Student: The target is serine protease Do from Luteimonas: MRKTLLALGLALATLPAFAAQPLVPGKAVQGRLQASDRPSDRGGRSHDYSLRLRQGQLVVITARSEDFDPVLLVFGGDGELLAENDDHENGSTNAAVVMTAPETGTYTVRVNSLPMGDGHLGDYTLRAVVLEDN

The starting nanobody is: QVQLQESGGGLVQAGGSLRLSCTTSGFTSSTMLLSWFRQAPGEEREFVGAIQVVPDRLYYADSVKGRFTISRDNAKNTFYLQMNSLKTEDTAVYYCAAINMIASDIRTRFYWGQGTQVTVSS

Structure prediction before any mutation:
């Protein structure tokens, strides 16, 4: 016999993708850019992630998409652009950024697409690796 | 013009060893992070390890720590990835890369090699 449970207030509405989600170092994130997502400052769509770093930490950030050409940006706590991938391979499925954290704090990692005809929406993977001095 | 070329890939049995080489030209290595990445089909390029000349430091991904070693030979403009105790999950195309670490340049520039296949059989 199935019990009917009336769970008042258990409907968890998914928030719009505009809120920064934590990026866990070493763990790949599977994301999807959709037409309802925040427009990028370059006319495409974007997702923001947060990443906590200590001063002097070296981070490598990678993204891949078969659906669009990803662009990675990293902003400091004051909103200053600190790093951006230099896309040498137009139409590349990969993007990568490296930076050293200039101060301890929370950084914004942004995944953008560009408005190029079709192919500015779809699935991507994202990973940050914080390199530890060994 | 910056150039990197990998060599030394091939087929190896699980538990075996293999050494990859990356020959470099066209840049001063003291401003670069000299890195190894790998990529299995359908996956993102995964960081494996790096050597930084200034300051002199070595970095390894947790998945390879204790099994892989990076070294370099300045006289030959070459850096190496020594891979020991290989596992089937180490099967990938391995890329060397040089990454500009100059703090005043907000644009990260990766210079990639062409890749070399490493296949680890059981």
């Amino acid at each position: 016999m199935r019990k009917t449970l009336l769970a008042l207030g258990l409907a968890l509405a998914t928030l719009p993708a505009f809120a920064a989600q934590p990026l866990v170092p070493g763990k790949a994130v599977q994301g999807r850019l959709q037409a309802s997502d925040r427009p990028s400052d370059r006319g495409g769509r974007s997702h923001d992630y947060s990443l906590r770093l200590r001063q002097g930490q070296l981070v490598v950030i990678t993204a891949r998409s078969e659906d669009f050409d990803p662009v990675l940006l990293v902003f400091g706590g004051d909103g200053e652009l600190l790093a951006e991938n230099d896309d040498h391979e137009n139409g590349s499925t990969n993007a990568a950024v490296v930076m050293t954290a200039p101060e301890t704090g929370t950084y914004t990692v942004r995944v953008n697409s560009l408005p190029m005809g079709d192919g500015h929406l779809g699935d991507y993977t994202l990973r940050a690796v914080v390199l530890e001095d060994n | 013009q910056v150039q990197l070329q990998e060599s030394g890939g091939g087929l190896v049995q699980a538990g075996g060893s293999l050494r990859l080489s990356c020959t470099t030209s066209g840049f001063t290595s003291s401003t670069m992070l000299l890195s190894w990445f790998r990529q299995a089909p359908g996956e993102e390029r995964e960081f494996v390890g790096a050597i930084q000349v200034v300051p002199d430091r070595l970095y390894y991904a947790d998945s390879v720590k204790g099994r892989f070693t990076i070294s370099r030979d300045n006289a030959k403009n070459t850096f190496y990835l020594q891979m020991n105790s290989l596992k089937t999950e180490d099967t990938a195309v391995y890329y060397c890369a040089a990454i500009n670490m100059i703090a005043s340049d907000i644009r990260t520039r990766f210079y990639w090699g062409q890749g070399t296949q490493v296949t680890v059989s059981s």

How does it sit?

Tutor: All structures and binding effects here are computed estimates that await experimental confirmation. Numbering is sequential along each chain, not an antibody scheme.

The binder's CDR3 pairs its backbone with target E84 and D86 and covers target A96, V97 and V98. CDR2 meets the target's C-terminal end. In the framework, F37 and F47 rest on target V60 and L131, while E44 forms a salt bridge with target R127.

Student: After L58D/I106P/R109I in the binder, does binding go down?

Tutor: Yes, predicted binding falls sharply, leaving no reliable pose. Proline cannot donate a backbone hydrogen bond, which may disrupt the pairing of I106 with target E84, and isoleucine cannot keep R109's salt bridge to target D86. Neither can be separated from L58D as the cause.

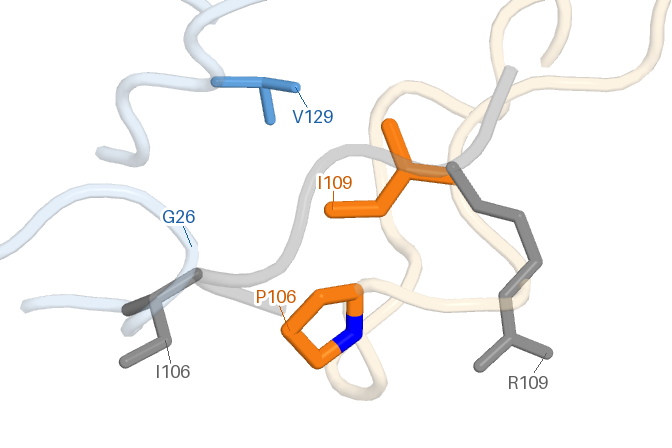
I106P and R109I with target G26 and V129, old binder overlaid on the new pose; old side chains are gray, new ones orange and target residues blue. Here and below, any dashes link polar atoms that lie close in one sampled model; a bond that most other predictions lack is treated as absent in the text.

Student: Is L33V/R57N/R109T a weaker or stronger partner?

Tutor: Much weaker, the prediction suggests, with no dependable placement. Both arginines form salt bridges in the starting design, R57 with target D133 and R109 with target D86, so losing their charges plausibly contributes.

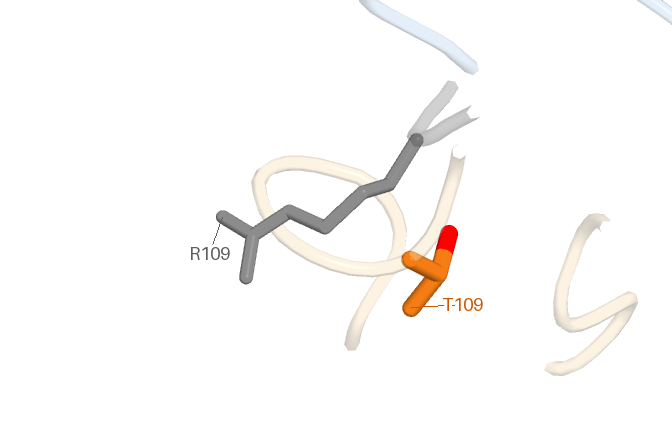
R109T, with the old binder overlaid on the new pose.

Student: Does R57F alone tend to improve or spoil binding?

Tutor: It tends to spoil predicted binding badly, and the pose becomes uncertain. This CDR2 position faces target D133, whose negative charge probably suits arginine better than a neutral ring.

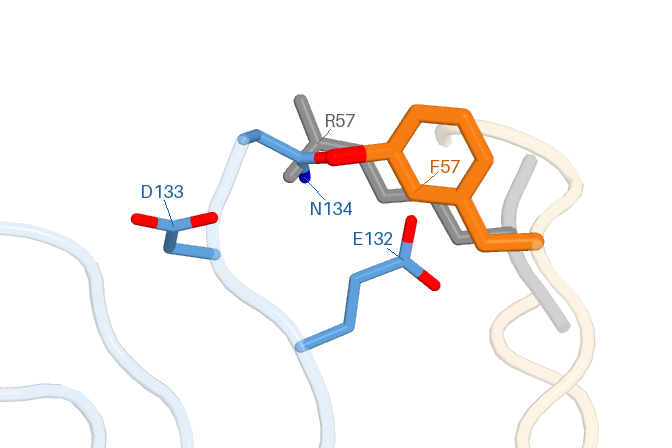
R57F beside target E132, D133 and N134.

Student: Should I prioritize L33V?

Tutor: No, computed binding falls. Either side chain at this CDR1 position only grazes target L58 and V98, yet the pose shifts. Despite new contacts elsewhere, binder I99 and M101 leave target V98, and I106 leaves target L82. Leucine may help position CDR3.

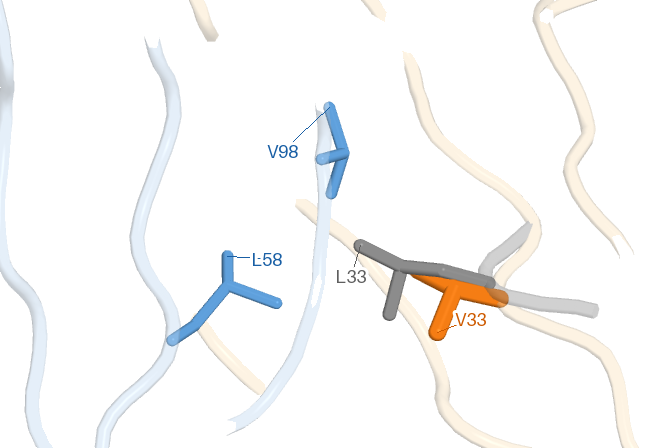
L33V near target L58 and V98, with the binders overlaid.

Student: What happens to binding with L33W?

Tutor: It is expected to drop steeply, and no credible pose emerges. With both a smaller and a larger residue faring worse, this position seems to favor leucine's size and shape.

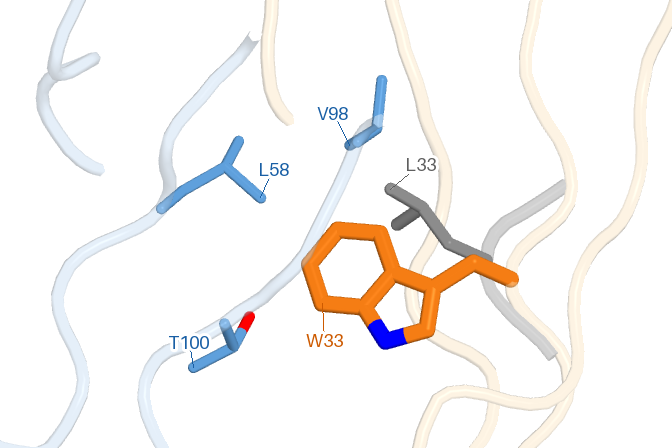
L33W near target L58, V98 and T100, with the binders overlaid.

Student: Does binding go down after N100W?

Tutor: Yes, modelled binding goes down. Neither residue at this CDR3 position steadily touches the target, and binder R107 even gains a salt bridge to target D86, so the contacts do not explain the decline.

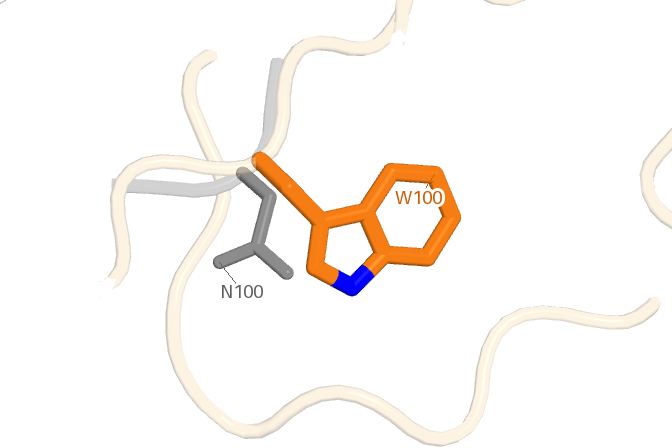
N100W in close-up.

Student: Is L58I/M101F/R109L a weaker or stronger partner?

Tutor: Far weaker by prediction, without a trustworthy pose. It alters CDR2, enlarges the residue lying on target V98 and removes the charge facing target D86. Any of these could matter.

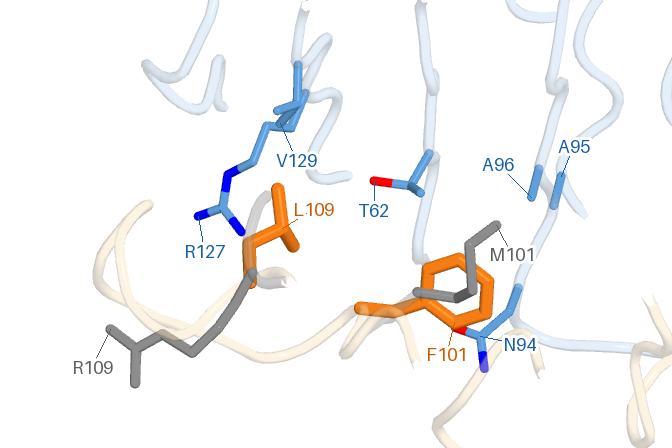
M101F and R109L with target T62, N94, A96 and R127, with the binders overlaid.

Student: Does Y59R improve or spoil binding?

Tutor: It is predicted to spoil it severely, leaving the placement unresolved. In CDR2, Y59 lies against target L58, L131, E132 and D133. Arginine might complement the acids, but probably cannot replace the ring against the leucines.

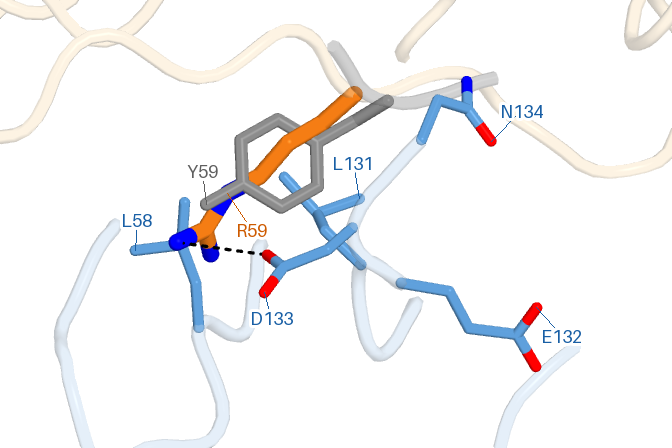
Y59R among target L58, L131, E132 and D133.

Student: Should I prioritize R57L?

Tutor: No, expected binding falls greatly, with no settled pose. Like phenylalanine, leucine offers target D133 no charge, suggesting that hydrophobic bulk is insufficient here.

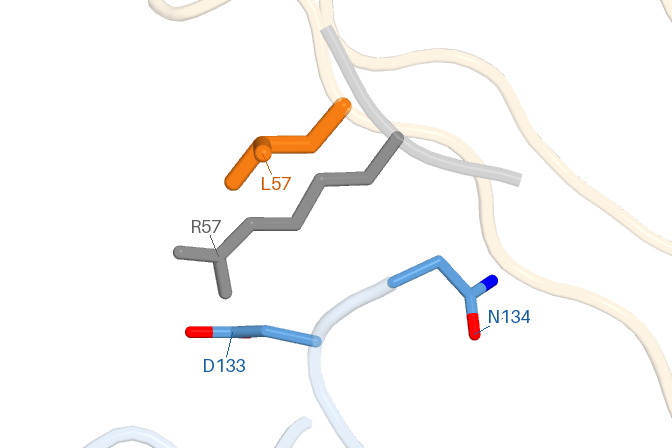
R57L beside target D133 and N134.

Student: What happens with R57K/M101L/T108N?

Tutor: Predicted binding goes up, making this the best design so far. K57 stays positive, though it only brushes target D133 and loses the salt bridge. L101 still rests on target V98, and N108 preserves threonine's backbone pairing with target E84 and D86. In the framework, Q39 gains a hydrogen bond to target N94, and E44 settles against target T62 and A63. No single mutation can take the credit, and all three carry forward.

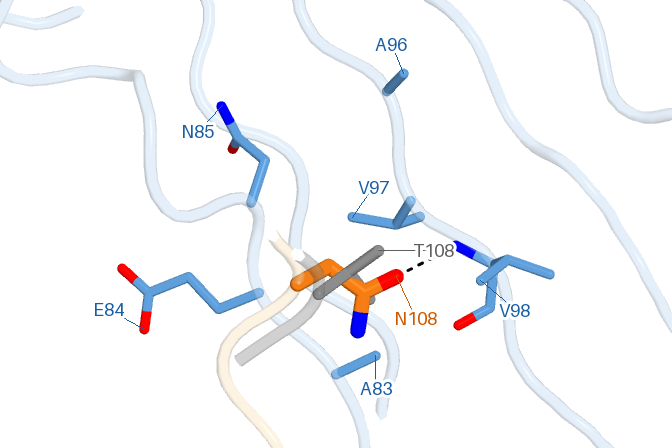
T108N beside target E84, N85, V97 and V98.

Student: From there, does L101I/N108K/R109Y lower binding?

Tutor: Yes, computed binding goes down. I101 barely reaches target V98, K108 loses the backbone bonds to target E84 and D86, and Y109 has no lasting contact in place of the salt bridge. Together they appear to loosen CDR3.

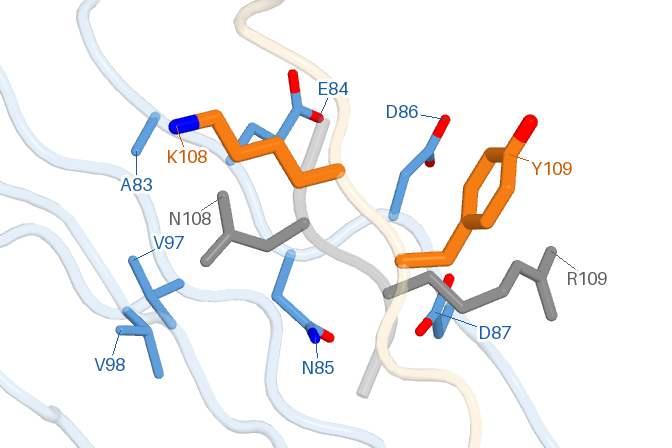
N108K and R109Y near target E84, D86 and V98.

Student: Is the R109H variant a weaker or stronger partner?

Tutor: Stronger in the prediction, so it becomes the best design so far. Histidine replaces the salt bridge to target D86 with a hydrogen bond, while binder F47 gains contact with target V60, and I106 with target A83. A compact polar partner for the aspartate may let its neighbors fit more closely.

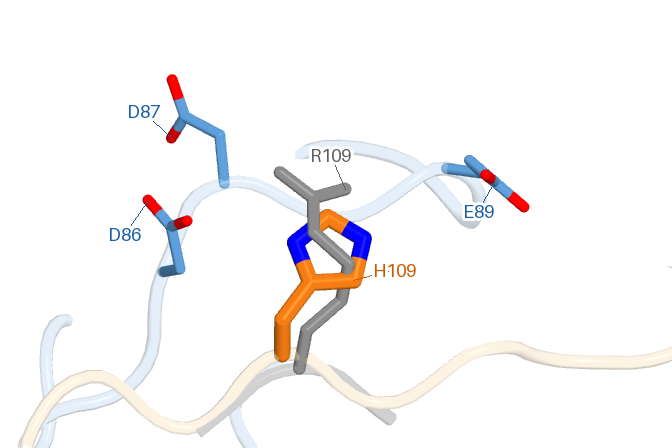
R109H near target D86, D87 and E89.

Student: With H109 kept, does L58N improve or spoil binding?

Tutor: It spoils modelled binding badly. Binder L58 now hydrogen-bonds through its backbone to target N134, whereas N58 loses those bonds and merely skims target E132. Packing against target T62 and A83 also suffers. Leucine may hold the CDR2 backbone in a suitable shape.

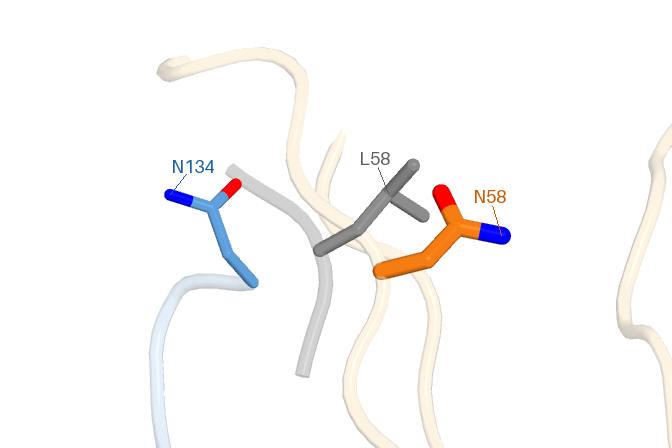
L58N beside target N134.

Student: Should I prioritize F110D?

Tutor: No, predicted binding plunges, and no convincing pose remains. In CDR3, F110 covers target A96, V97 and V98. Aspartate would remove that cover and put a charge against a nonpolar patch, which is probably costly.

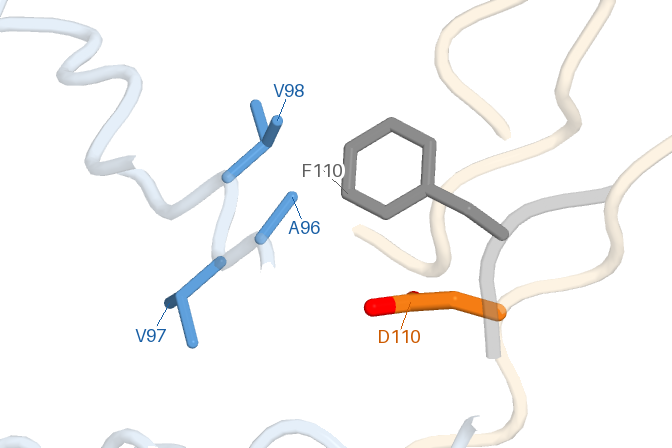
F110D beside target A96, V97 and V98.

Student: What happens with I106A?

Tutor: Binding is expected to go down. Alanine keeps the contacts with target L81, L82 and A83 and the backbone bond to target E84, though binder F47 loses target V129. The smaller side chain presumably buries less hydrophobic surface.

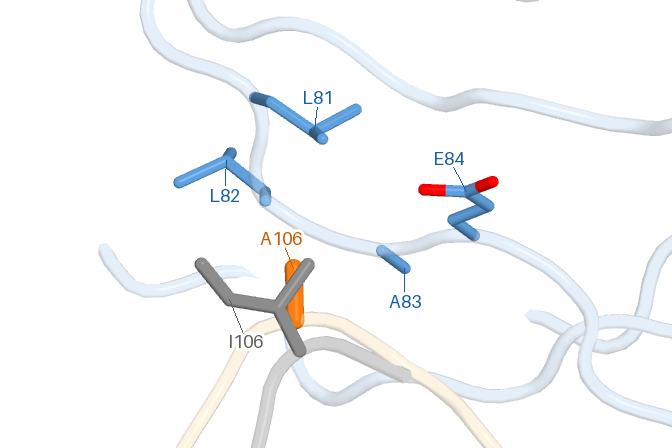
I106A beside target L81, L82, A83 and E84.

Student: Does binding go down after Y59M?

Tutor: Yes, computed binding drops sharply, and the pose is unreliable. Methionine is hydrophobic but flexible. As with arginine, losing tyrosine's flat ring against target L58 and L131 may be the problem.

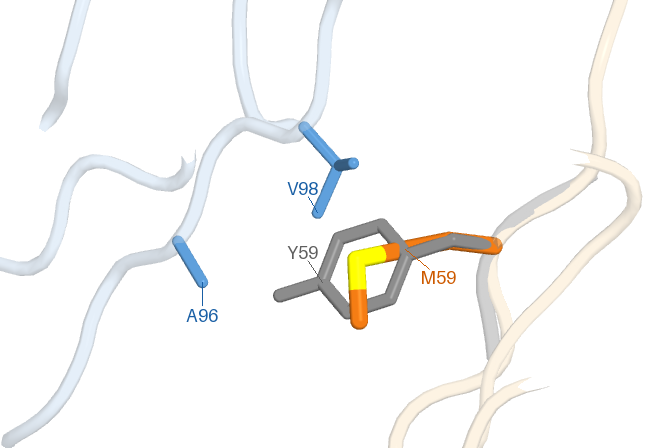
Y59M with target A96 and V98, with the binders overlaid.

Student: Which design is best overall?

Tutor: R57K/M101L/T108N/R109H, predicted to bind far better than the start, with a confidently modelled interface: QVQLQESGGGLVQAGGSLRLSCTTSGFTSSTMLLSWFRQAPGEEREFVGAIQVVPDKLYYADSVKGRFTISRDNAKNTFYLQMNSLKTEDTAVYYCAAINLIASDIRNHFYWGQGTQVTVSS

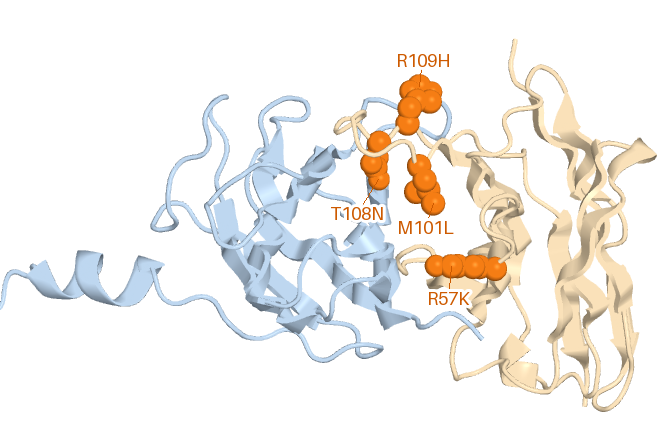
The final complex, with the target pale blue, the binder pale orange and the mutated side chains as orange spheres.

Student: What does this target want from a binder?

Tutor: The predictions favor a CDR3 that pairs its backbone with target E84 and D86 through positions 106 and 108. Around that pairing, they favor a bulky hydrophobic I106, a small polar residue at 108, a hydrogen-bonding H109 facing target D86, and F110 over the nonpolar strand.

In CDR2, they favor a positive residue at 57, leucine at 58 and tyrosine at 59, against the target's C-terminal end. Framework F37, E44 and F47 extend the interface, though no variant tests them.

They disfavor resizing binder L33, putting tryptophan at 100 or hydrophobic residues at 57, shrinking I106, and giving up the rings at 59 and 110.